# Side-chain changes in a nanobody modelled against MJ1379

The target is the putative protein adenylyltransferase MJ1379.

Target sequence: MKTLSEIKEILRKHKKILKDKYKVKSIALFGSYARGEQTEESDIDIMVEFDENNYPSFSEYLELIEYLEKILGLKVDLITKKSIHNPYVKKSIEEDLIYV

Starting nanobody (VHH), with residues numbered sequentially along each chain: QVQLVESGGGLVQPGGSLRLSCAASGFPVEVASYNSMGWFRQAPGQGLEAVAAITGGGGETLYADSVKGRFTISRDNSKNTLYLQMNSLRAEDTAVYYCAATEGLFSLTASRADYWGQGTLVTVSS

Computed backbone of the complex, before any changes:
Amino acid sequence: MKTLSEIKEILRKHKKILKDKYKVKSIALFGSYARGEQTEESDIDIMVEFDENNYPSFSEYLELIEYLEKILGLKVDLITKKSIHNPYVKKSIEEDLIYV
Amino acid sequence: QVQLVESGGGLVQPGGSLRLSCAASGFPVEVASYNSMGWFRQAPGQGLEAVAAITGGGGETLYADSVKGRFTISRDNSKNTLYLQMNSLRAEDTAVYYCAATEGLFSLTASRADYWGQGTLVTVSS
């Protein structure tokens, strides 16, 4: 079971590929891993942001998820910052965010 | 219990249009306000292909490169119905189209979809 520090280091190491190949502008952790409450069965919750002028296709977005799962060795629950429109869910996520 | 029911498939000529609908029912009230939904398709003898998704209950849309500019995904949350407007149809769009949904705002992938419809056949042929 990986720690928050290990996750951050992996993402930091791969940040250039995430930006250049997968169009990721920013990347943050939230949920159980960000709170230190993860179990061996926990998915890792990740929020990404893309430039509105450089948005991925659906297949590129799915490839990003696969790439993240590969480098982290964990199941990834990915959201985009833009996809959150429920104000209560948005507030809860923003309270946990840890940018990498 | 959650059900997804697709409709609107049929036979259409190349260059024509169809509108697919997916009626969703049985979602808990809290989930229905932010779940992700989308369309996948499977052509004869091919694997499942992601076509389009609408995430966060309507906050964001994604499209396969092969359908950008031709297909439009939308949803009507008051009717809990997902739509796929398909314009400028081509022979390669022939497939069974499946509606899928997650139980939350997380990204819709084939492995992350919690619910699937039974599919509706679209045939594009002269």
């Amino acid at each position: 079971m990986k720690t928050l520090s290990e996750i951050k280091e992996i993402l930091r190491k791969h940040k250039k590929i995430l930006k250049d190949k997968y169009k990721v502008k920013s990347i943050a952790l939230f949920g159980s891993y960000a709170r230190g409450e993860q179990t061996e069965e926990s998915d890792i919750d990740i929020m990404v942001e893309f430039d509105e002028n450089n948005y991925p296709s659906f297949s590129e977005y799915l490839e990003l998820i696969e790439y993240l799962e590969k480098i982290l060795g964990l199941k990834v629950d990915l959201i985009t910052k833009k996809s959150i429109h429920n104000p209560y869910v948005k507030k809860s996520i923003e309270e946990d965010l840890i940018y990498v | 219990q959650v059900q997804l029911v697709e409709s609107g498939g049929g036979l259409v000529q190349p260059g024509g249009s169809l509108r697919l609908s997916c009626a969703a029912s049985g979602f808990p009230v809290e989930v229905a306000s932010y779940n992700s939904m989308g369309w996948f398709r499977q052509a004869p003898g091919q694997g499942l292909e992601a076509v389009a998704a609408i995430t966060g209950g309507g906050g964001e849309t994604l499209y396969a490169d092969s359908v950008k500019g031709r297909f439009t995904i939308s949803r009507d949350n008051s009717k809990n119905t997902l739509y796929l407007q398909m314009n400028s149809l081509r022979a390669e769009d022939t497939a069974v189209y499946y509606c899928a949904a997650t139980e939350g705002l997380f990204s819709l992938t084939a492995s992350r979809a919690d619910y699937w419809g039974q599919g509706t056949l679209v045939t594009v042929s002269s």

All structures here, and all gains, losses and neutral results, are computed rather than measured.

## F to R at position 106

The first candidate changes F to R at position 106, in the binder's CDR3, and is computed to be favorable. F106 lies against target F30, D77 and I79, whereas R106 keeps only the contact with D77. Although no salt bridge appears in this model, a positive side chain probably suits the acidic neighbor better than an aromatic ring does. This candidate becomes the baseline.

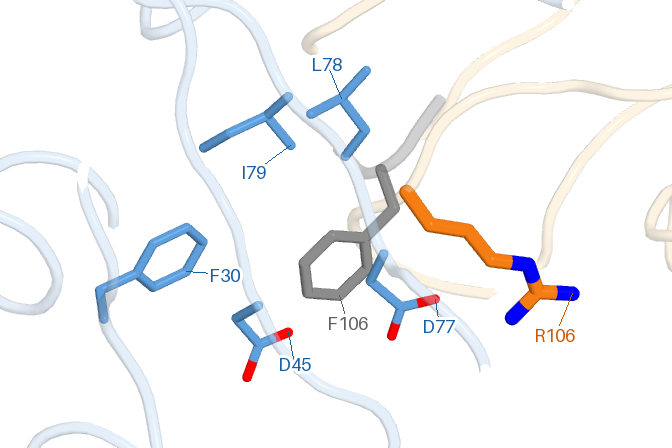
F (gray) to R (orange) at position 106, with target F30, D45, D77, L78 and I79 in blue. Only one of the repeated predictions is pictured each time, with dashes for its possible hydrogen bonds; the text goes by what most predictions agree on, which may be fewer bonds.

## E to N at position 103

Changing E to N at position 103, also in CDR3, is computed to be neutral. Neither side chain makes lasting contact with the target, which may be why removing the charge matters so little. The baseline keeps E103.

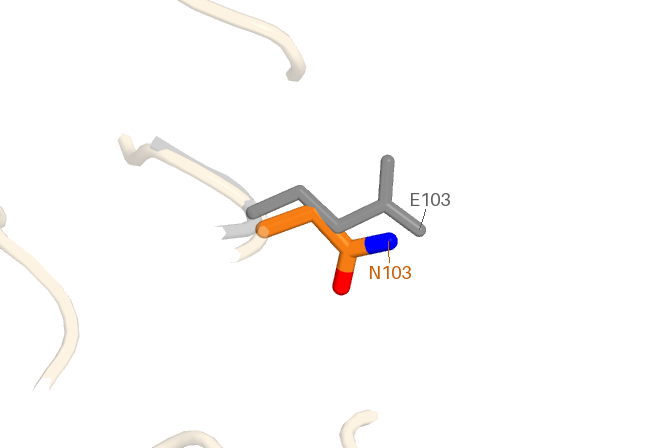
E to N at position 103, with no target residue near enough to show.

## R to K at position 112

The computed effect of R to K at position 112 is neutral. This CDR3 arginine forms salt bridges with target D43, E69 and D77. Lysine preserves them and adds a hydrogen bond to the backbone of target V76, suggesting that either positive side chain can serve this acidic cluster. R112 is retained.

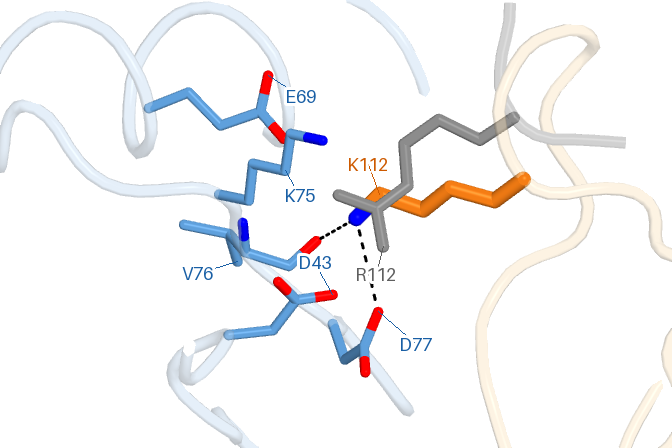
R to K at position 112, beside target D43, E69, K75, V76 and D77.

## S to T at position 107 and R to S at position 112

Together, S to T at position 107 and R to S at position 112 are computed to be unfavorable. In CDR3, T107 keeps serine's contacts with target Y61 and its backbone pairing with target L78, but loses a further hydrogen bond to the L78 backbone. S112 gives up the salt bridges to the acidic cluster, and binder L105 loses contact with target I79. The missing charge is a likely cause, although the changes are not tested separately. Neither is kept.

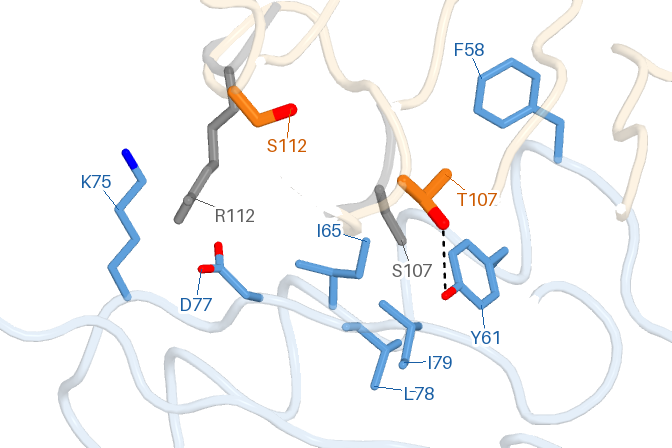
S to T at position 107 and R to S at position 112, with target residues including Y61, D77 and L78.

## S to E at position 33

In CDR1, S to E at position 33 is computed to be neutral. Serine rests against target loop residue N86 and hydrogen-bonds to it. Glutamate retains only the hydrogen bond, which may be the part that matters. The baseline is unchanged.

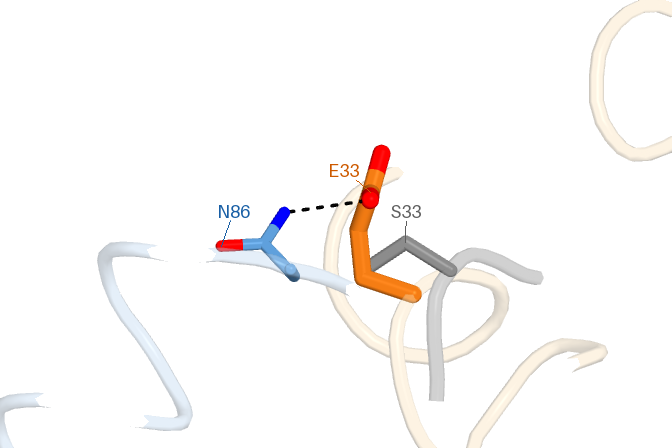
S to E at position 33, next to target N86.

## S to K at position 33

A candidate with S to K at position 33 is computed to be unfavorable. Lysine loses the contacts with target N86 and only grazes target H85. Serine and glutamate side chains can both accept a hydrogen bond, while that of lysine cannot, offering a plausible explanation for the difference. S33 stays.

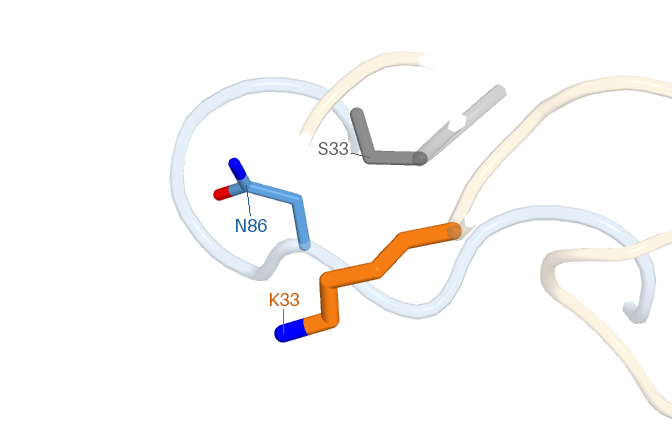
S to K at position 33, shown with target N86.

## L to K at position 105 and S to L at position 107

Combining L to K at position 105 with S to L at position 107, both in CDR3, is computed to be unfavorable. In the baseline, L105 sits among the hydrophobic target residues F30, I79 and I93, while K105 meets target V89 instead. L107 still touches target Y61 but loses the hydrogen bonds to that residue and to the target's L78 backbone. Binder R112 also ends up near the like charge of target K75. Either the lost hydrophobic contacts or the broken strand pairing could be responsible, and both changes are dropped.

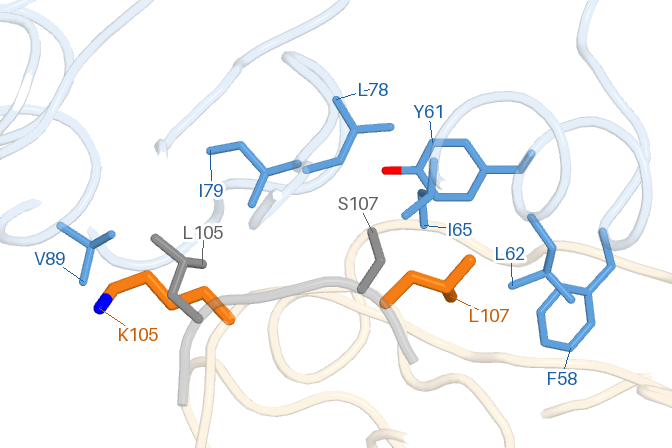
L to K at position 105 and S to L at position 107, with target residues including Y61, L78, I79 and V89.

## G to S at position 56 and L to Y at position 62

The CDR2 changes G to S at position 56 and L to Y at position 62 are together computed to be strongly unfavorable. In the baseline, G56 lightly brushes target S83 and H85, and binder L62 nestles against target Y55, F58 and Y61. The candidate cannot be placed reliably on the target, so its contacts are unknown, and this result alone cannot single out either change. The baseline stands.

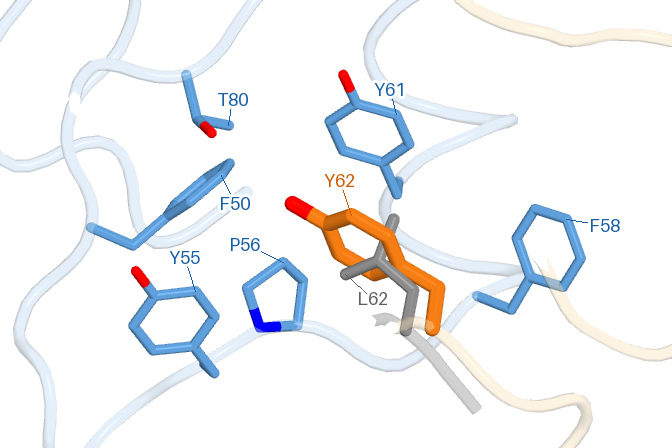
L to Y at position 62, with target residues including Y55, F58 and Y61.

## L to Y at position 62

On its own, L to Y at position 62 is computed to be strongly unfavorable. Again no dependable complex emerges, so tyrosine is sufficient for a large loss, while the effect of S56 remains unknown. The aromatic patch of target Y55, F58 and Y61 probably lacks room for a long, rigid ring where leucine fits. The binder keeps L62.

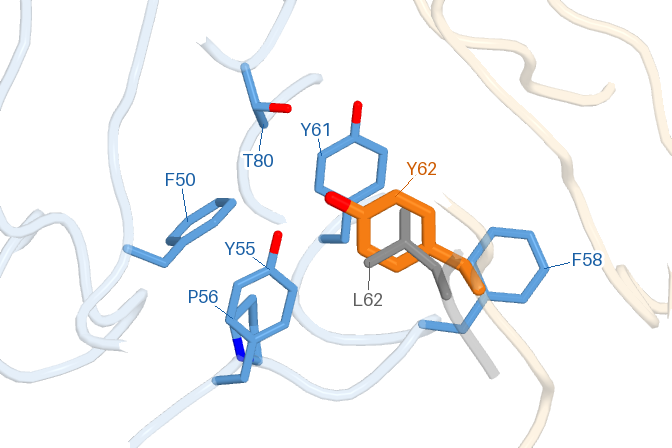
L to Y at position 62, amid target F50, Y55, P56, F58, Y61 and T80.

## G to L at position 59

The change G to L at position 59 is computed to be neutral. This CDR2 glycine only skims target K82, S83 and H85. Leucine makes firmer contact with H85, while binder R112 comes near the positive target K75. An added contact with this target loop appears to offer little net benefit, and G59 remains.

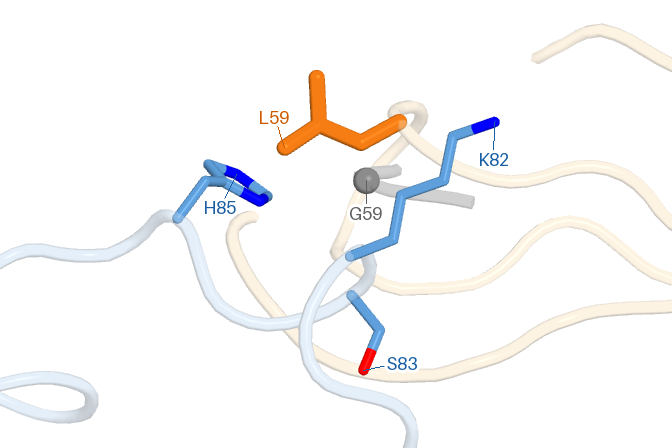
G to L at position 59, near target K82, S83 and H85.

## A to V at position 53 and T to Y at position 55

A candidate carrying A to V at position 53 and T to Y at position 55 is computed to be strongly unfavorable. In the baseline's CDR2, A53 fits against target F58 and T55 just reaches target S83. With both enlarged, the prediction gives no trustworthy arrangement of the complex. Crowding is plausible, but it could arise at either position. Neither change is carried forward.

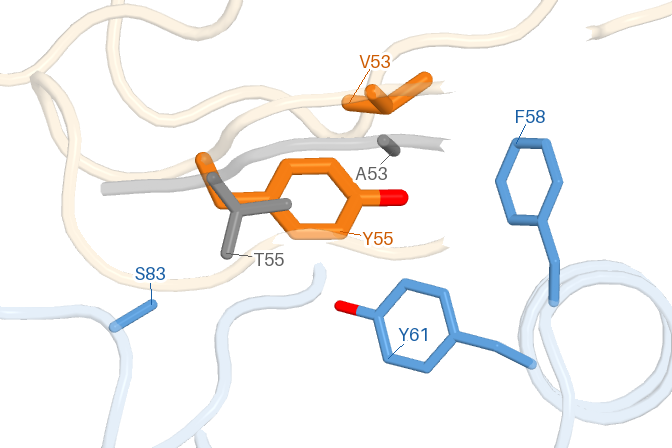
A to V at position 53 and T to Y at position 55, with target F58, Y61 and S83.

## G to R at position 58

Also in CDR2, G to R at position 58 is computed to be unfavorable. Glycine has only marginal contact with target H85, whereas arginine lies against it and adds a hydrogen bond through its own backbone. Binder E60 meanwhile trades contact with target S83 for target K82. These contacts do not explain the loss, though the loop may depend on glycine's backbone freedom. G58 is retained.

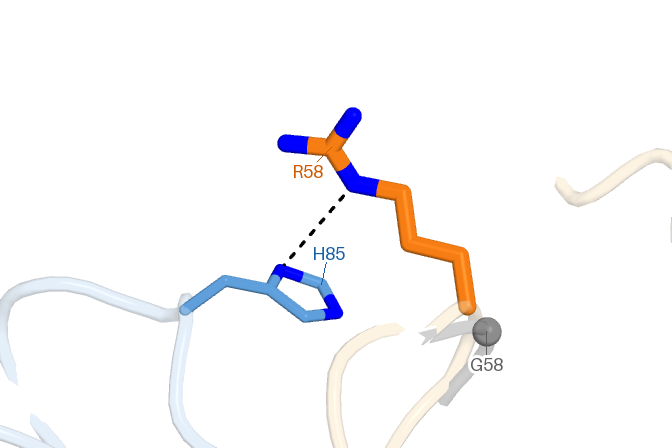
G to R at position 58, beside target H85.

## T to L at position 55

Changing T to L at position 55 is computed to be strongly favorable. Where threonine scarcely reaches target S83, leucine settles against Y61 on the target helix. Binder framework residue F40 gains contact with target F58, and binder E60 with target K82, while binder S107 loses its contacts with Y61. Binder D65 also no longer sits near the like charge of target E60.

A flexible, nonpolar side chain may suit this aromatic surface, but the benefit could also come from the wider adjustment of the interface. This candidate, carrying L55 and R106, becomes the baseline.

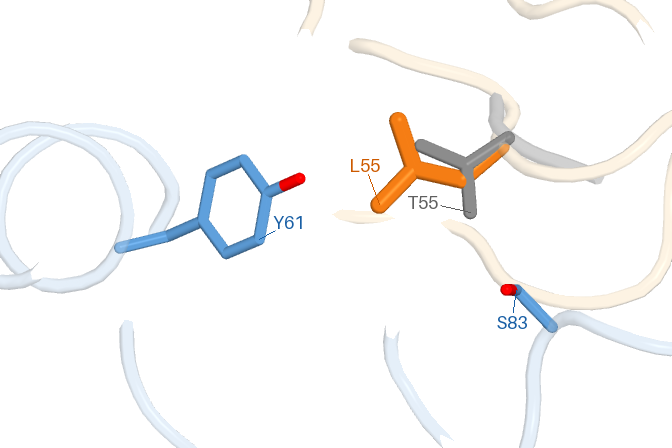
T to L at position 55, with target Y61 and S83.

## R to V at position 106 and R to S at position 112

Pairing R to V at position 106 with R to S at position 112 is computed to be strongly unfavorable. In the current baseline, R106 forms a salt bridge with target D43, and R112 with target D43, E69 and D77. V106 merely brushes target D77 and L78, S112 has no stable partner, and binder L105 loses contact with target V89. Removing both CDR3 charges probably leaves the acidic cluster uncompensated, although each change's share is unknown. Both arginines stay.

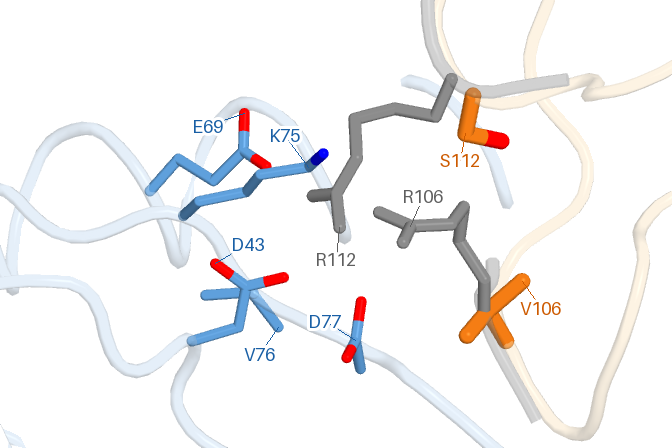
R to V at position 106 and R to S at position 112, with target residues including D43, E69 and D77.

## V to A at position 29 and L to P at position 108

The combination of V to A at position 29 and L to P at position 108 is computed to be favorable. Position 29, in CDR1, has no persistent target contact before or after, and position 108, in CDR3, stays in light contact with target F58 and L62. Elsewhere, binder R106 gains a salt bridge with target D77, binder L55 loses contact with target Y61, and binder S107 loses a hydrogen bond to the target's L78 backbone.

The contacts give no clear explanation. Proline may restrain CDR3 in a useful shape, but neither change can be credited alone. Both enter the baseline.

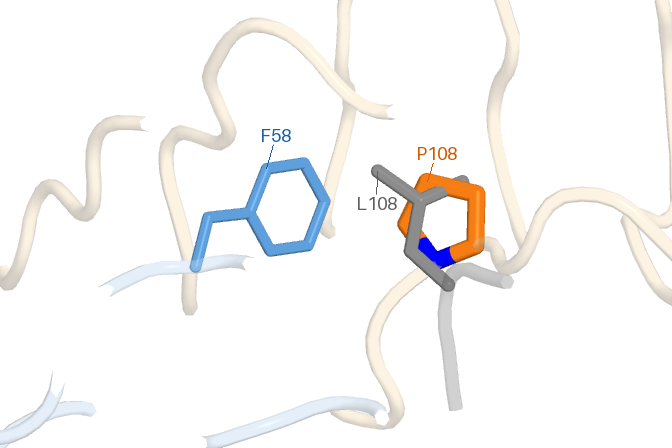
L to P at position 108, near target F58.

## Y to R at position 34 and L to T at position 62

With Y to R at position 34 and L to T at position 62, the candidate is computed to be unfavorable. In CDR1, Y34 rests on target V89, while R34 only grazes target H85 and N86. In CDR2, T62 still touches target F58 and hydrogen-bonds to the target backbone at P56 and F58, but lacks leucine's contacts with target Y55 and Y61. Binder E60 gains a hydrogen bond to the backbone of target S83, and binder D65 again approaches the negative target E60. The new polar bonds seem not to repay the lost hydrophobic contact, and neither change is kept.

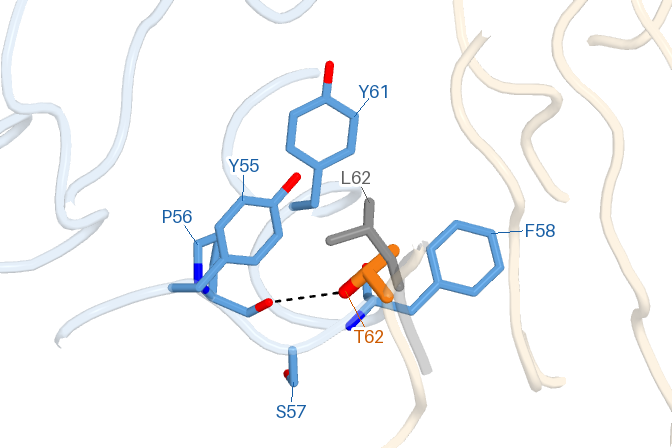
L to T at position 62, with target Y55, P56, S57, F58 and Y61.

## G to D at position 59

The computed effect of G to D at position 59, in CDR2, is neutral. Both residues make only glancing contact with target K82 and H85. Binder L105 gains contact with target I84, while binder Y34 loses it with target V89. Since leucine is also neutral here, the position appears tolerant. The baseline keeps G59.

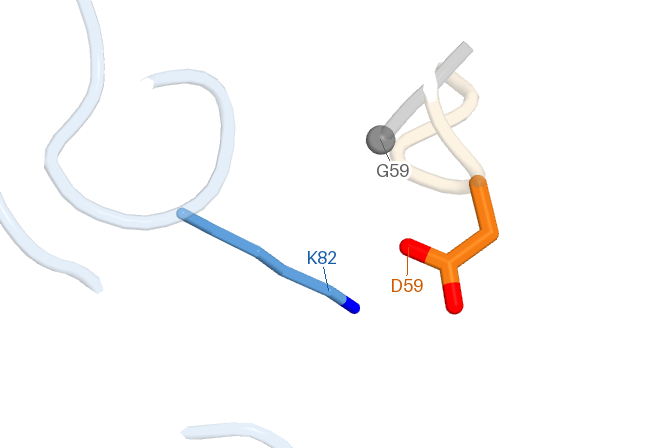
G to D at position 59, near target K82.

## The resulting design and what the target favors

The best design overall carries V to A at position 29, T to L at position 55, F to R at position 106 and L to P at position 108. Relative to the start, it is computed to be strongly favorable, and its interface is predicted with confidence.

Final sequence: QVQLVESGGGLVQPGGSLRLSCAASGFPAEVASYNSMGWFRQAPGQGLEAVAAILGGGGETLYADSVKGRFTISRDNSKNTLYLQMNSLRAEDTAVYYCAATEGLRSPTASRADYWGQGTLVTVSS

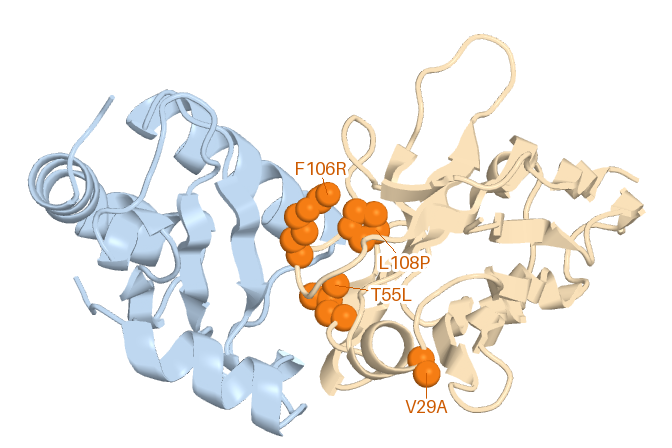
The whole final complex, with the target in pale blue, the binder in pale orange and the side chains that differ from the start as orange spheres.

The predictions favor closely fitted nonpolar side chains over the target's aromatic patch. Binder L62 spans target Y55, F58 and Y61, while binder F40, A50 and A53 gather around F58, and binder Y63 pairs with its backbone. Leucine is preferred to threonine at binder position 55, although its direct contact does not persist in the final model. Tyrosine at binder position 62 is best avoided, as is valine at 53 combined with tyrosine at 55.

Opposite target D43, E69 and D77, the predictions favor positive charge in CDR3: arginine at position 106, and arginine or lysine at 112. Removing the charge from both positions is strongly disfavored. Nearby, the preferred combination is hydrophobic L105, against target I79, and small, polar S107, beside target Y61. Binder A29 and P108 are supported only as a pair.

Around these regions, binder E60 hydrogen-bonds to target Y55 and T80, and binder T109 rests on target L62, though neither is varied. The predictions favor a hydrogen-bond acceptor over lysine at binder position 33, facing target N86, and glycine over arginine at binder position 58. Binder positions 59 and 103 tolerate the changes tried but gain nothing from them, so the predicted priorities are a close fit on the aromatic patch and positive charge against the acidic cluster.